The starting design is a 94-residue helical minibinder set against a transcription factor TFIIB cyclin-like domain-containing protein.

Target sequence: MYRASDRVDNEAWIELVEKACASLDLDEQTRSTAVDLFLSRAPDDDRGKRVAAAASLYAAGLIRGEERSQSAVADAMDVSRLSVQKRWKPILEDAGFSPPSW

Starting binder: PSPALRRDIDRFFARAGEYLSPADLAEFQRLFMRMLPGKADEVAQIYREYAESGEEPDLDDLLDAIADAFRDAPAADRRGFGRLIRTIRRNMRQ

Predicted structure:
């Protein structure tokens, strides 16, 4: 769970996620899930926040059945695909989901 | 595929084969090669990213990345490939 102050403190990152969702043509439920995942586990530093936001967006797509590739999400968030790959499983697990094993 | 990609694929199969029976490895290779056309550039890009980062790819990360590359393959092929990935992961835990 996250506080209202967390949303204020991360407003710029939330806007970035929302813009990325729009560019990827993701629906409102996926966008909302991505923001919730990000705020639940936001790291303290800006570089870590960008990667966490990207991984949260990827994870939200998996949860909602609105999948986009790791590369597409990484491009939209200006991070490397490898950084997305390293972060999405822990985000799902912390939120109580079992990551797909393909 | 390019000589570099063929080398990377051969290494991937060797690593996966440590955790599969010979019959399962043959099926894994068959499904991979069946799904690779049209995705060779994406698979090659995965390996370029590791090379550029200087990181040695671990097998678990490669399985995720390659399965993601094949997300648009026919469902039966994806299910067969996914079963073998699960077998590999189960055997890695033992």
């Amino acid at each position: 769970m996250y506080r209202a102050s967390d949303r204020v403190d991360n407003e710029a990152w939330i806007e970035l996620v929302e813009k990325a969702c729009a560019s990827l043509d993701l629906d409102e439920q996926t966008r909302s899930t991505a923001v919730d995942l990000f705020l639940s586990r936001a790291p303290d530093d800006d570089r870590g926040k960008r990667v966490a936001a990207a991984a949260s967006l990827y994870a939200a797509g998996l949860i909602r059945g609105e999948e986009r590739s790791q590369s597409a999400v990484a491009d939209a968030m200006d991070v490397s695909r490898l950084s997305v790959q390293k972060r999405w499983k822990p985000i799902l697990e912390d939120a109580g989901f079992s990551p797909p094993s393909w | 595929p390019s000589p570099a990609l063929r080398r990377d694929i051969d290494r991937f199969f060797a690593r996966a084969g440590e955790y599969l029976s010979p019959a399962d490895l043959a099926e894994f290779q068959r499904l991979f090669m069946r799904m690779l056309p049209g995705k060779a550039d994406e698979v090659a890009q995965i390996y370029r990213e590791y090379a550029e980062s200087g990181e040695e790819p671990d097998l678990d990360d490669l399985l995720d990345a390659i399965a993601d590359a094949f997300r648009d393959a026919p469902a039966a092929d994806r299910r067969g490939f996914g079963r073998l990935i699960r077998t590999i992961r189960r055997n890695m835990r033992q």

The binder's third helix lies against target Arg81 and Leu82. Aspartates on its fourth helix reach target Tyr58, Gln85 and Lys89, and its fifth helix meets the target's tail at Ser101 and Trp102. Every structure and binding outcome here is computed, not measured. Each step edits the running best, initially this design, and edited residues always belong to the binder.

What follows from Glu49 to Trp, where the glutamate forms a salt bridge with target Arg81 and touches Leu82?

Prediction: The variant is expected to be a weaker binder. It has no reliable placement on the target, perhaps because a bulky, neutral ring cannot replace the charge pair.

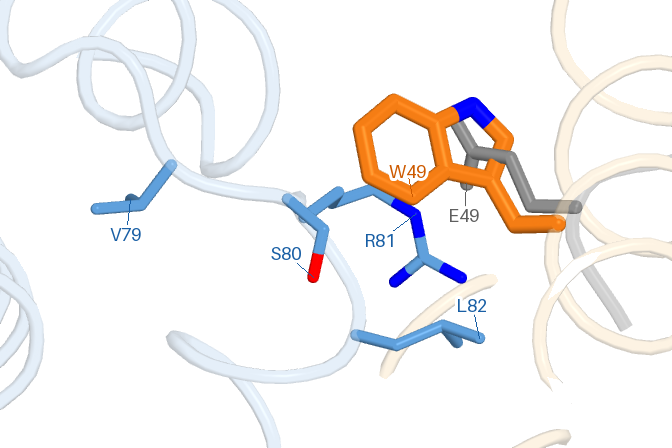
Glu49 to Trp on the earlier pose near target Arg81 and Leu82, with the old side chain gray, the new one orange and target residues blue. Each close-up shows one of several predicted models, with close polar atoms joined by dashes; the text counts only contacts that most of the models share.

How do Glu49 to Asp, Asp64 to Met and Asp68 to Ser fare together? Glu49 pairs with target Arg81, Asp64 meets target Gln85, Lys89 and Trp102, and Asp68 hydrogen-bonds to target Tyr58 and the Gln70 backbone.

Prediction: A loss is predicted, with no dependable pose. Shortening one acid and removing two may disrupt several polar contacts at once.

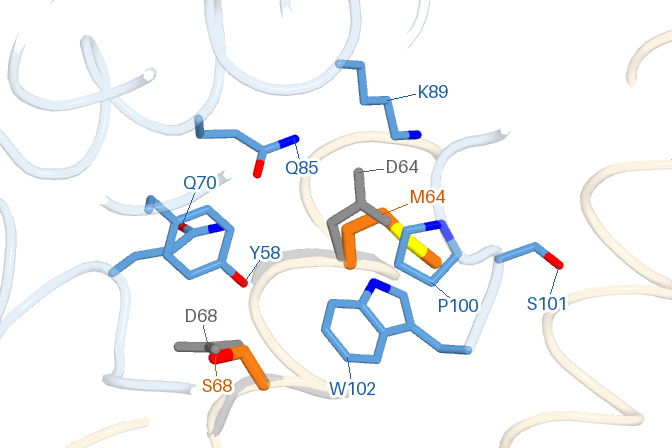
Asp64 to Met and Asp68 to Ser on the earlier pose, near target Tyr58, Gln85 and Lys89.

What about Arg6 to Gln, Asp64 to Trp and Ala65 to Glu? Arg6 has no lasting target contact, Asp64 bonds with target Gln85, Lys89 and Trp102, and Ala65 grazes target Arg81.

Prediction: A large predicted gain makes this the running best. Trp64 nestles against target Leu62, Trp88 and Pro100 and hydrogen-bonds to Tyr58. Glu65 lies along target Arg81 and Gln85, forming a salt bridge with the arginine, while Gln6 stays uninvolved. Burying a ring and adding a charge pair plausibly outweigh the hydrogen bonds that binder Asp68 loses, though no single edit can take the credit.

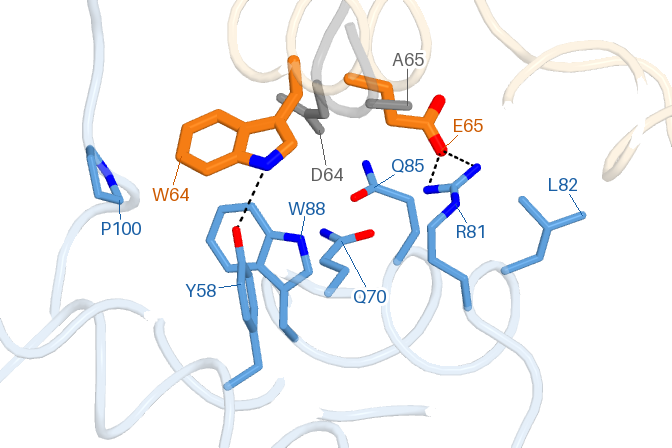
Asp64 to Trp and Ala65 to Glu among target Tyr58, Arg81, Trp88 and Pro100.

Does Arg89 to Lys matter, given that this fifth-helix arginine sits near the target's own positively charged Lys89?

Prediction: This is expected to be a much stronger binder, and the edit is kept. The new lysine only brushes target Ser101, while binder Asp68 regains its hydrogen bond to target Tyr58 and no longer crowds target Glu67. The charge is unchanged, so relief from repulsion through better placement is a likely reason.

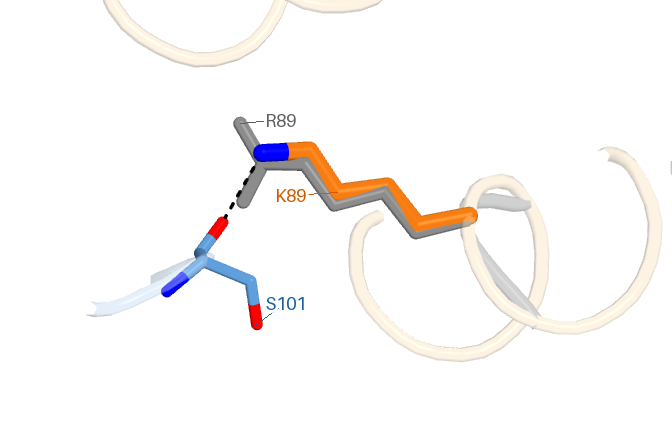
Arg89 to Lys beside target Ser101, with the old binder laid onto the new pose.

What does Ala67 to Glu do where the alanine rests against target Trp102?

Prediction: It brings a large predicted loss and an uncertain pose. A long, charged side chain probably fits poorly where a methyl group meets the ring.

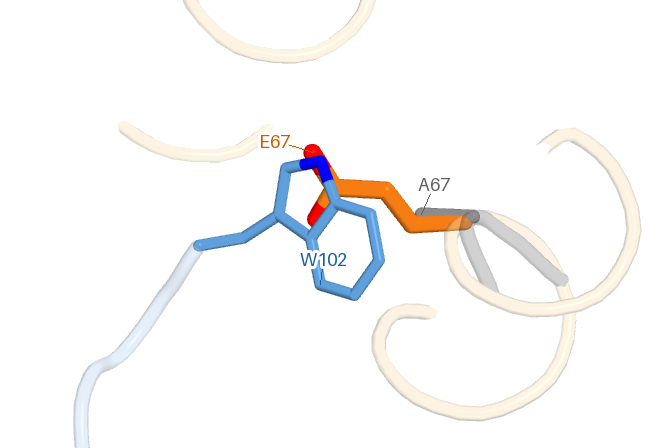
Ala67 to Glu on the earlier pose, beside target Trp102.

How does the binder respond to Glu42 to Gln, Ile46 to Leu and Ala67 to Ser? The original residues contact target Ser71, Arg81 and Trp102, respectively.

Prediction: Much weaker binding is expected, and no trustworthy pose emerges. A polar group at position 67 may again be unwelcome, but the other edits could be responsible.

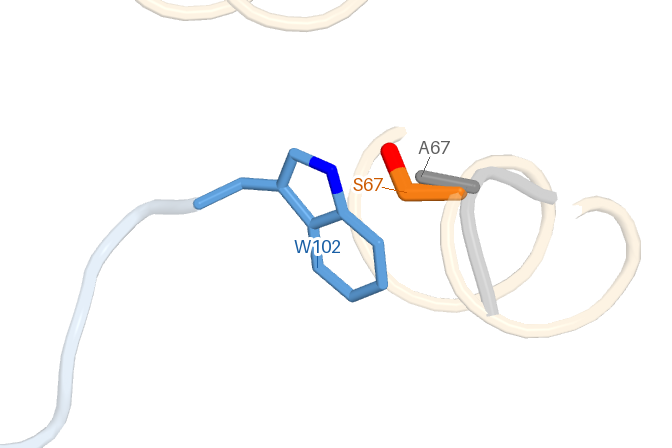
Ala67 to Ser on the earlier pose, beside target Trp102.

What comes of Glu49 to Trp, Tyr50 to Asn and Glu65 to Asn? Both glutamates pair with target Arg81, and the tyrosine leans on target Leu82.

Prediction: The predicted loss is large, and the new contacts are unresolved. Removing both acidic partners of target Arg81 along with an aromatic contact probably undermines this patch.

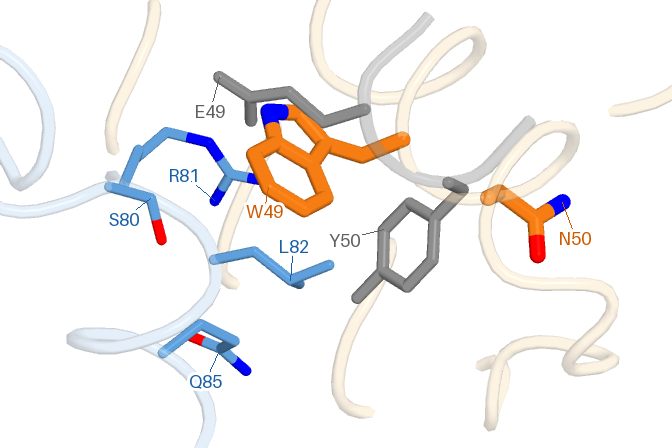
Glu49 to Trp and Tyr50 to Asn on the earlier pose, near target Arg81 and Leu82.

What does Glu42 to Gln do alone, at a residue that hydrogen-bonds to target Ser71?

Prediction: A weaker binder is expected. Gln42 holds no consistent contact, and binder Asp61 loses a salt bridge to target Lys89. The amide may be a poorer partner for the serine than the carboxylate is.

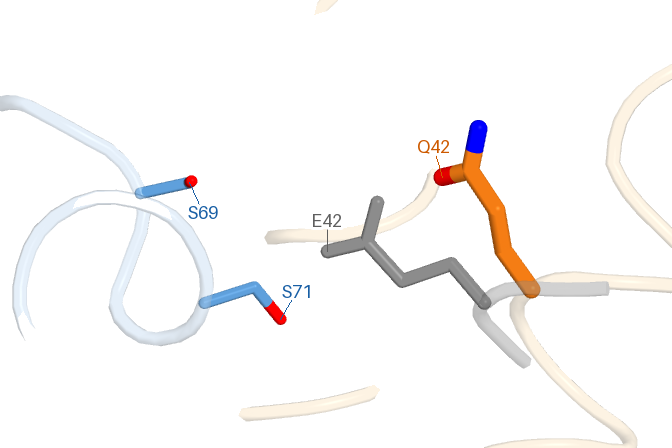
Glu42 to Gln near target Ser69 and Ser71.

And Glu65 to Asn alone, where the glutamate lies against target Gln85 and pairs with Arg81?

Prediction: This variant is expected to be a much weaker binder. Asn65 hydrogen-bonds to both target residues, but the salt bridge is gone, and binder Asp68 lets go of target Tyr58 and Ser69. Neutral hydrogen bonds seem a poor substitute for glutamate's charge and reach.

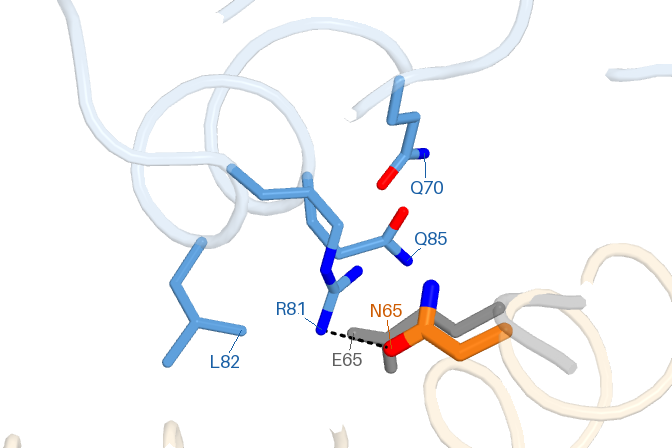
Glu65 to Asn near target Arg81 and Gln85.

What happens with Ile85 to Phe, at a fifth-helix residue touching target Trp102?

Prediction: A large loss is predicted. Phe85 still touches that tryptophan, but binder Arg71 no longer does, and binder Asp68 loses its packing against target Tyr58 and Gln70. The larger ring may unsettle the surrounding fit.

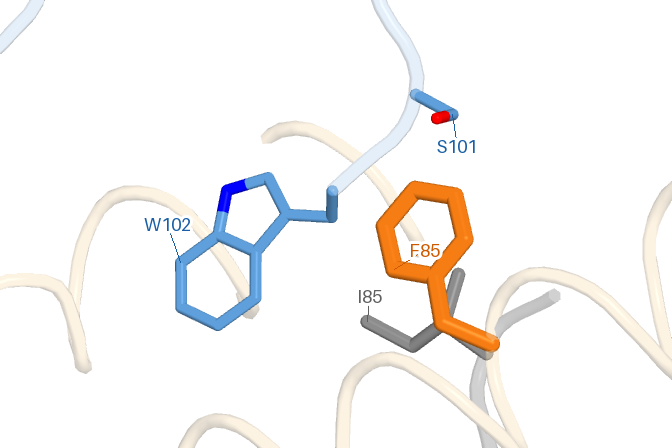
Ile85 to Phe beside target Ser101 and Trp102.

How does Glu49 to Ala turn out, given the glutamate's salt bridge with target Arg81?

Prediction: The binder is expected to be much weaker, with no settled pose. Small and large neutral replacements both lose, which points to the missing acid more than to crowding.

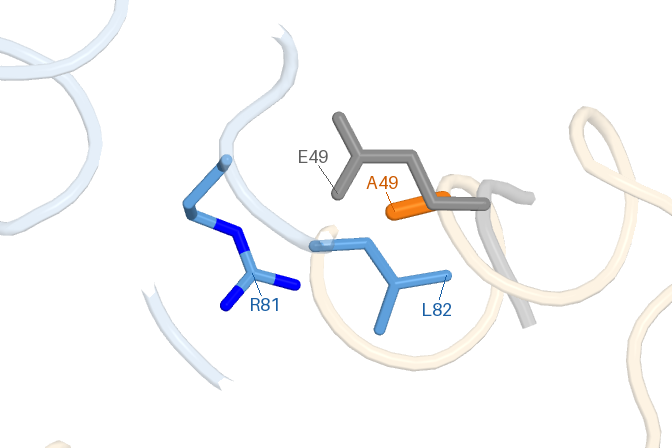
Glu49 to Ala near target Arg81 and Leu82.

What is the effect of Arg48 to Gln, at a third-helix position with no lasting target contact?

Prediction: A gain is predicted, and the edit joins the running best. Gln48 makes no regular contact either, so the interface does not explain the result.

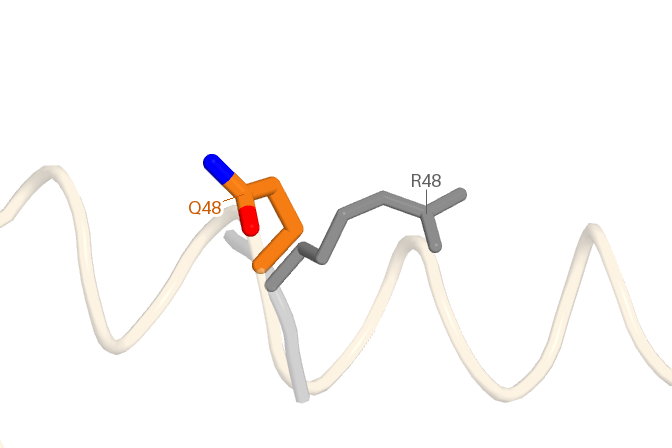
Arg48 to Gln, with no target residue near enough to draw.

What about Ile46 to Leu, Glu49 to Phe and Arg71 to Leu? Ile46 and Glu49 both meet target Arg81. Arg71, in a loop, hydrogen-bonds to target Tyr58 and touches target Glu67, Arg68 and Trp102.

Prediction: The result is a large predicted loss with no clear placement. Nonpolar side chains can supply neither the salt bridge nor the hydrogen bond, which may explain it.

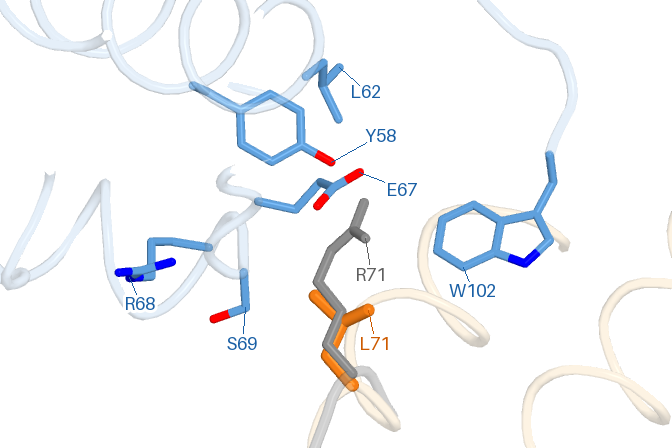
Arg71 to Leu on the earlier pose, near target Tyr58, Glu67, Arg68 and Trp102.

Where do Tyr50 to Asp, Trp64 to Leu and Gly82 to Phe lead? Tyr50 touches target Leu82, Trp64 sits among target Tyr58, Leu62, Trp88 and Pro100, and Gly82 skims target Trp102.

Prediction: A much weaker binder is expected, and its pose is doubtful. The loss of two aromatic contacts and the added bulk near the target's tail are all plausible causes.

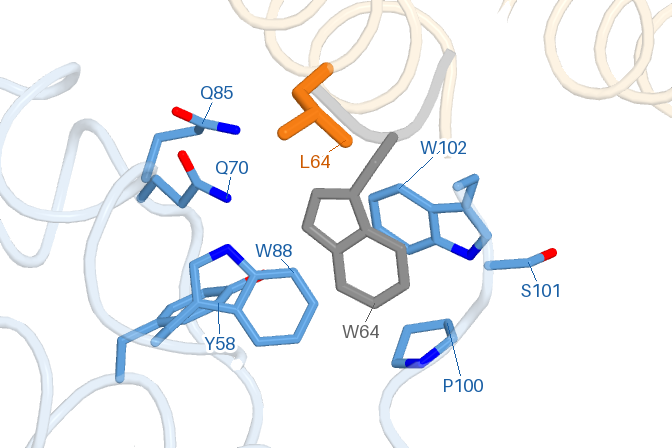
Trp64 to Leu among target Tyr58, Trp88, Pro100 and Trp102.

How do Glu42 to Trp, Arg71 to Pro and Arg86 to Gly fare? Glu42 touches target Ser71, Arg71 bonds to target Tyr58, and Arg86 bonds to the backbone of target Trp102.

Prediction: They give a large predicted loss, without a reliable pose. Both arginines' hydrogen bonds are forfeited, and proline and glycine may also disturb the binder's loop and helix.

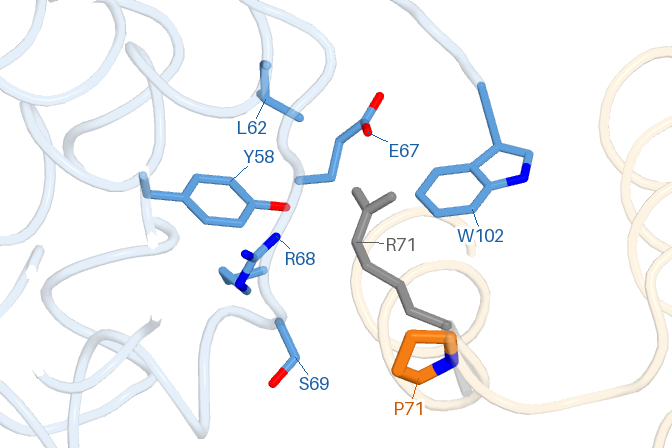
Arg71 to Pro on the earlier pose, near target Tyr58, Glu67 and Trp102.

What follows from Trp64 to Asp, Glu65 to Ala and Lys89 to Arg? These restore starting residues at positions now touching target Trp88, Arg81 and Ser101, respectively.

Prediction: Binding is expected to be much weaker. Asp64 returns to target Gln85 and Lys89, Ala65 hardly reaches target Arg81, and Arg89 again approaches the target's Lys89. Binder Gln6 and Gln48 remain, suggesting that the earlier gains depend largely on the reverted group.

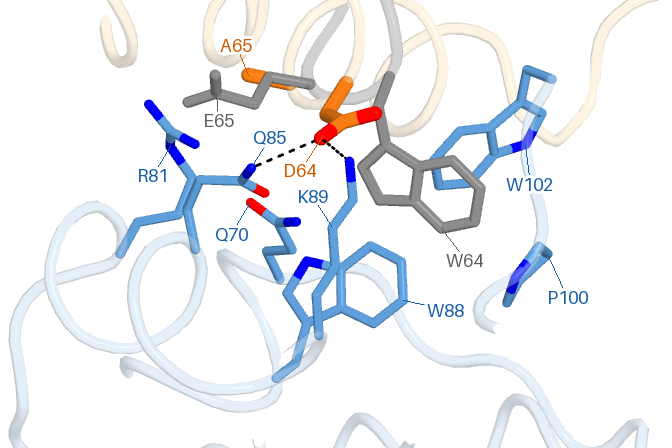
Trp64 to Asp and Glu65 to Ala near target Arg81, Gln85, Trp88 and Lys89.

What do Asp68 to Phe, Ile85 to Leu and Lys89 to Arg do together? Asp68 hydrogen-bonds to target Tyr58 and the Gln70 backbone, while the other two contact the target's tail.

Prediction: The predicted loss is large. The binder adopts a different pose, with Phe68 against target Leu62, Ile63 and Leu92, and Leu85 and Arg89 against target Pro99. The aspartate's bonds may help set the original orientation, though its role is not isolated.

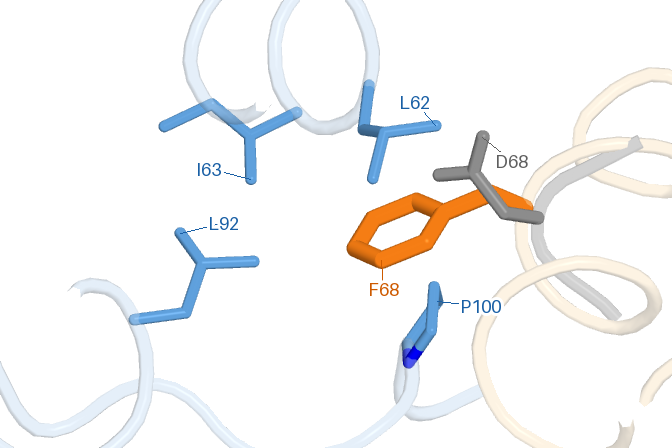
Asp68 to Phe near target Leu62, Ile63 and Leu92, with the old binder laid onto the new pose.

What comes of Glu65 to Leu, Arg86 to Asn and Lys89 to Trp? Glu65 pairs with target Arg81, and the other two hydrogen-bond to the backbone of the target's tail.

Prediction: This is expected to be a much weaker binder. Leu65 keeps the packing without the salt bridge, Asn86 retains the backbone bond, and Trp89 touches target Ser101 and Trp102 without one. Losing the charge at 65 may again contribute, even though binder Glu42 now pairs with target Arg81.

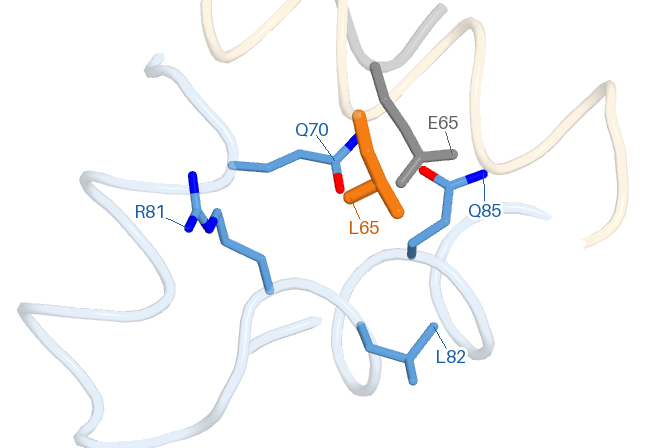
Glu65 to Leu near target Arg81 and Gln85.

The overall best carries Arg6 to Gln, Arg48 to Gln, Asp64 to Trp, Ala65 to Glu and Arg89 to Lys. Its interface is modelled with confidence, and it is expected to be a much stronger binder than the start.

Final binder: PSPALQRDIDRFFARAGEYLSPADLAEFQRLFMRMLPGKADEVAQIYQEYAESGEEPDLDDLLWEIADAFRDAPAADRRGFGRLIRTIKRNMRQ

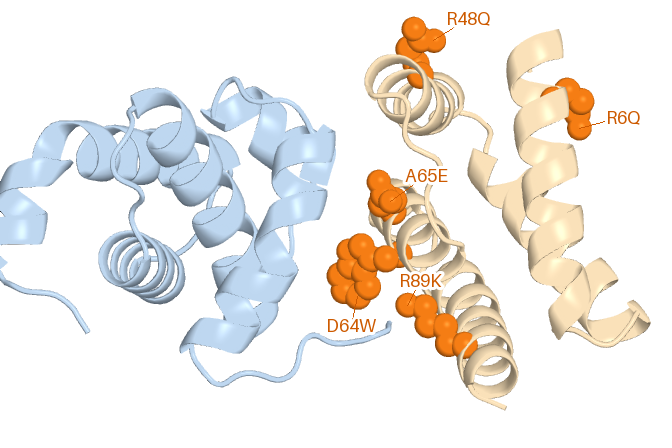
The final complex, with the target pale blue, the binder pale orange and side chains that differ from the start as orange spheres.

Against this target, the predictions favor glutamates at binder positions 49 and 65, both paired with target Arg81. They favor tryptophan at 64 against target Leu62, Trp88 and Pro100, although that evidence comes from combined edits, and lysine over arginine at binder position 89. Around target Trp102, they prefer the modest nonpolar side chains of binder Ala67 and Ile85.

The favored design also keeps binder Glu42 by target Ser71, binder Tyr50 on target Leu82, and hydrogen bonds from binder Asp68, Arg71 and Arg86, with acids at 55, 60 and 61 facing target Lys86 and Lys89. The predictions argue most clearly against neutralizing binder positions 49 and 65, placing an acid at 67, or putting a bulky ring at 85.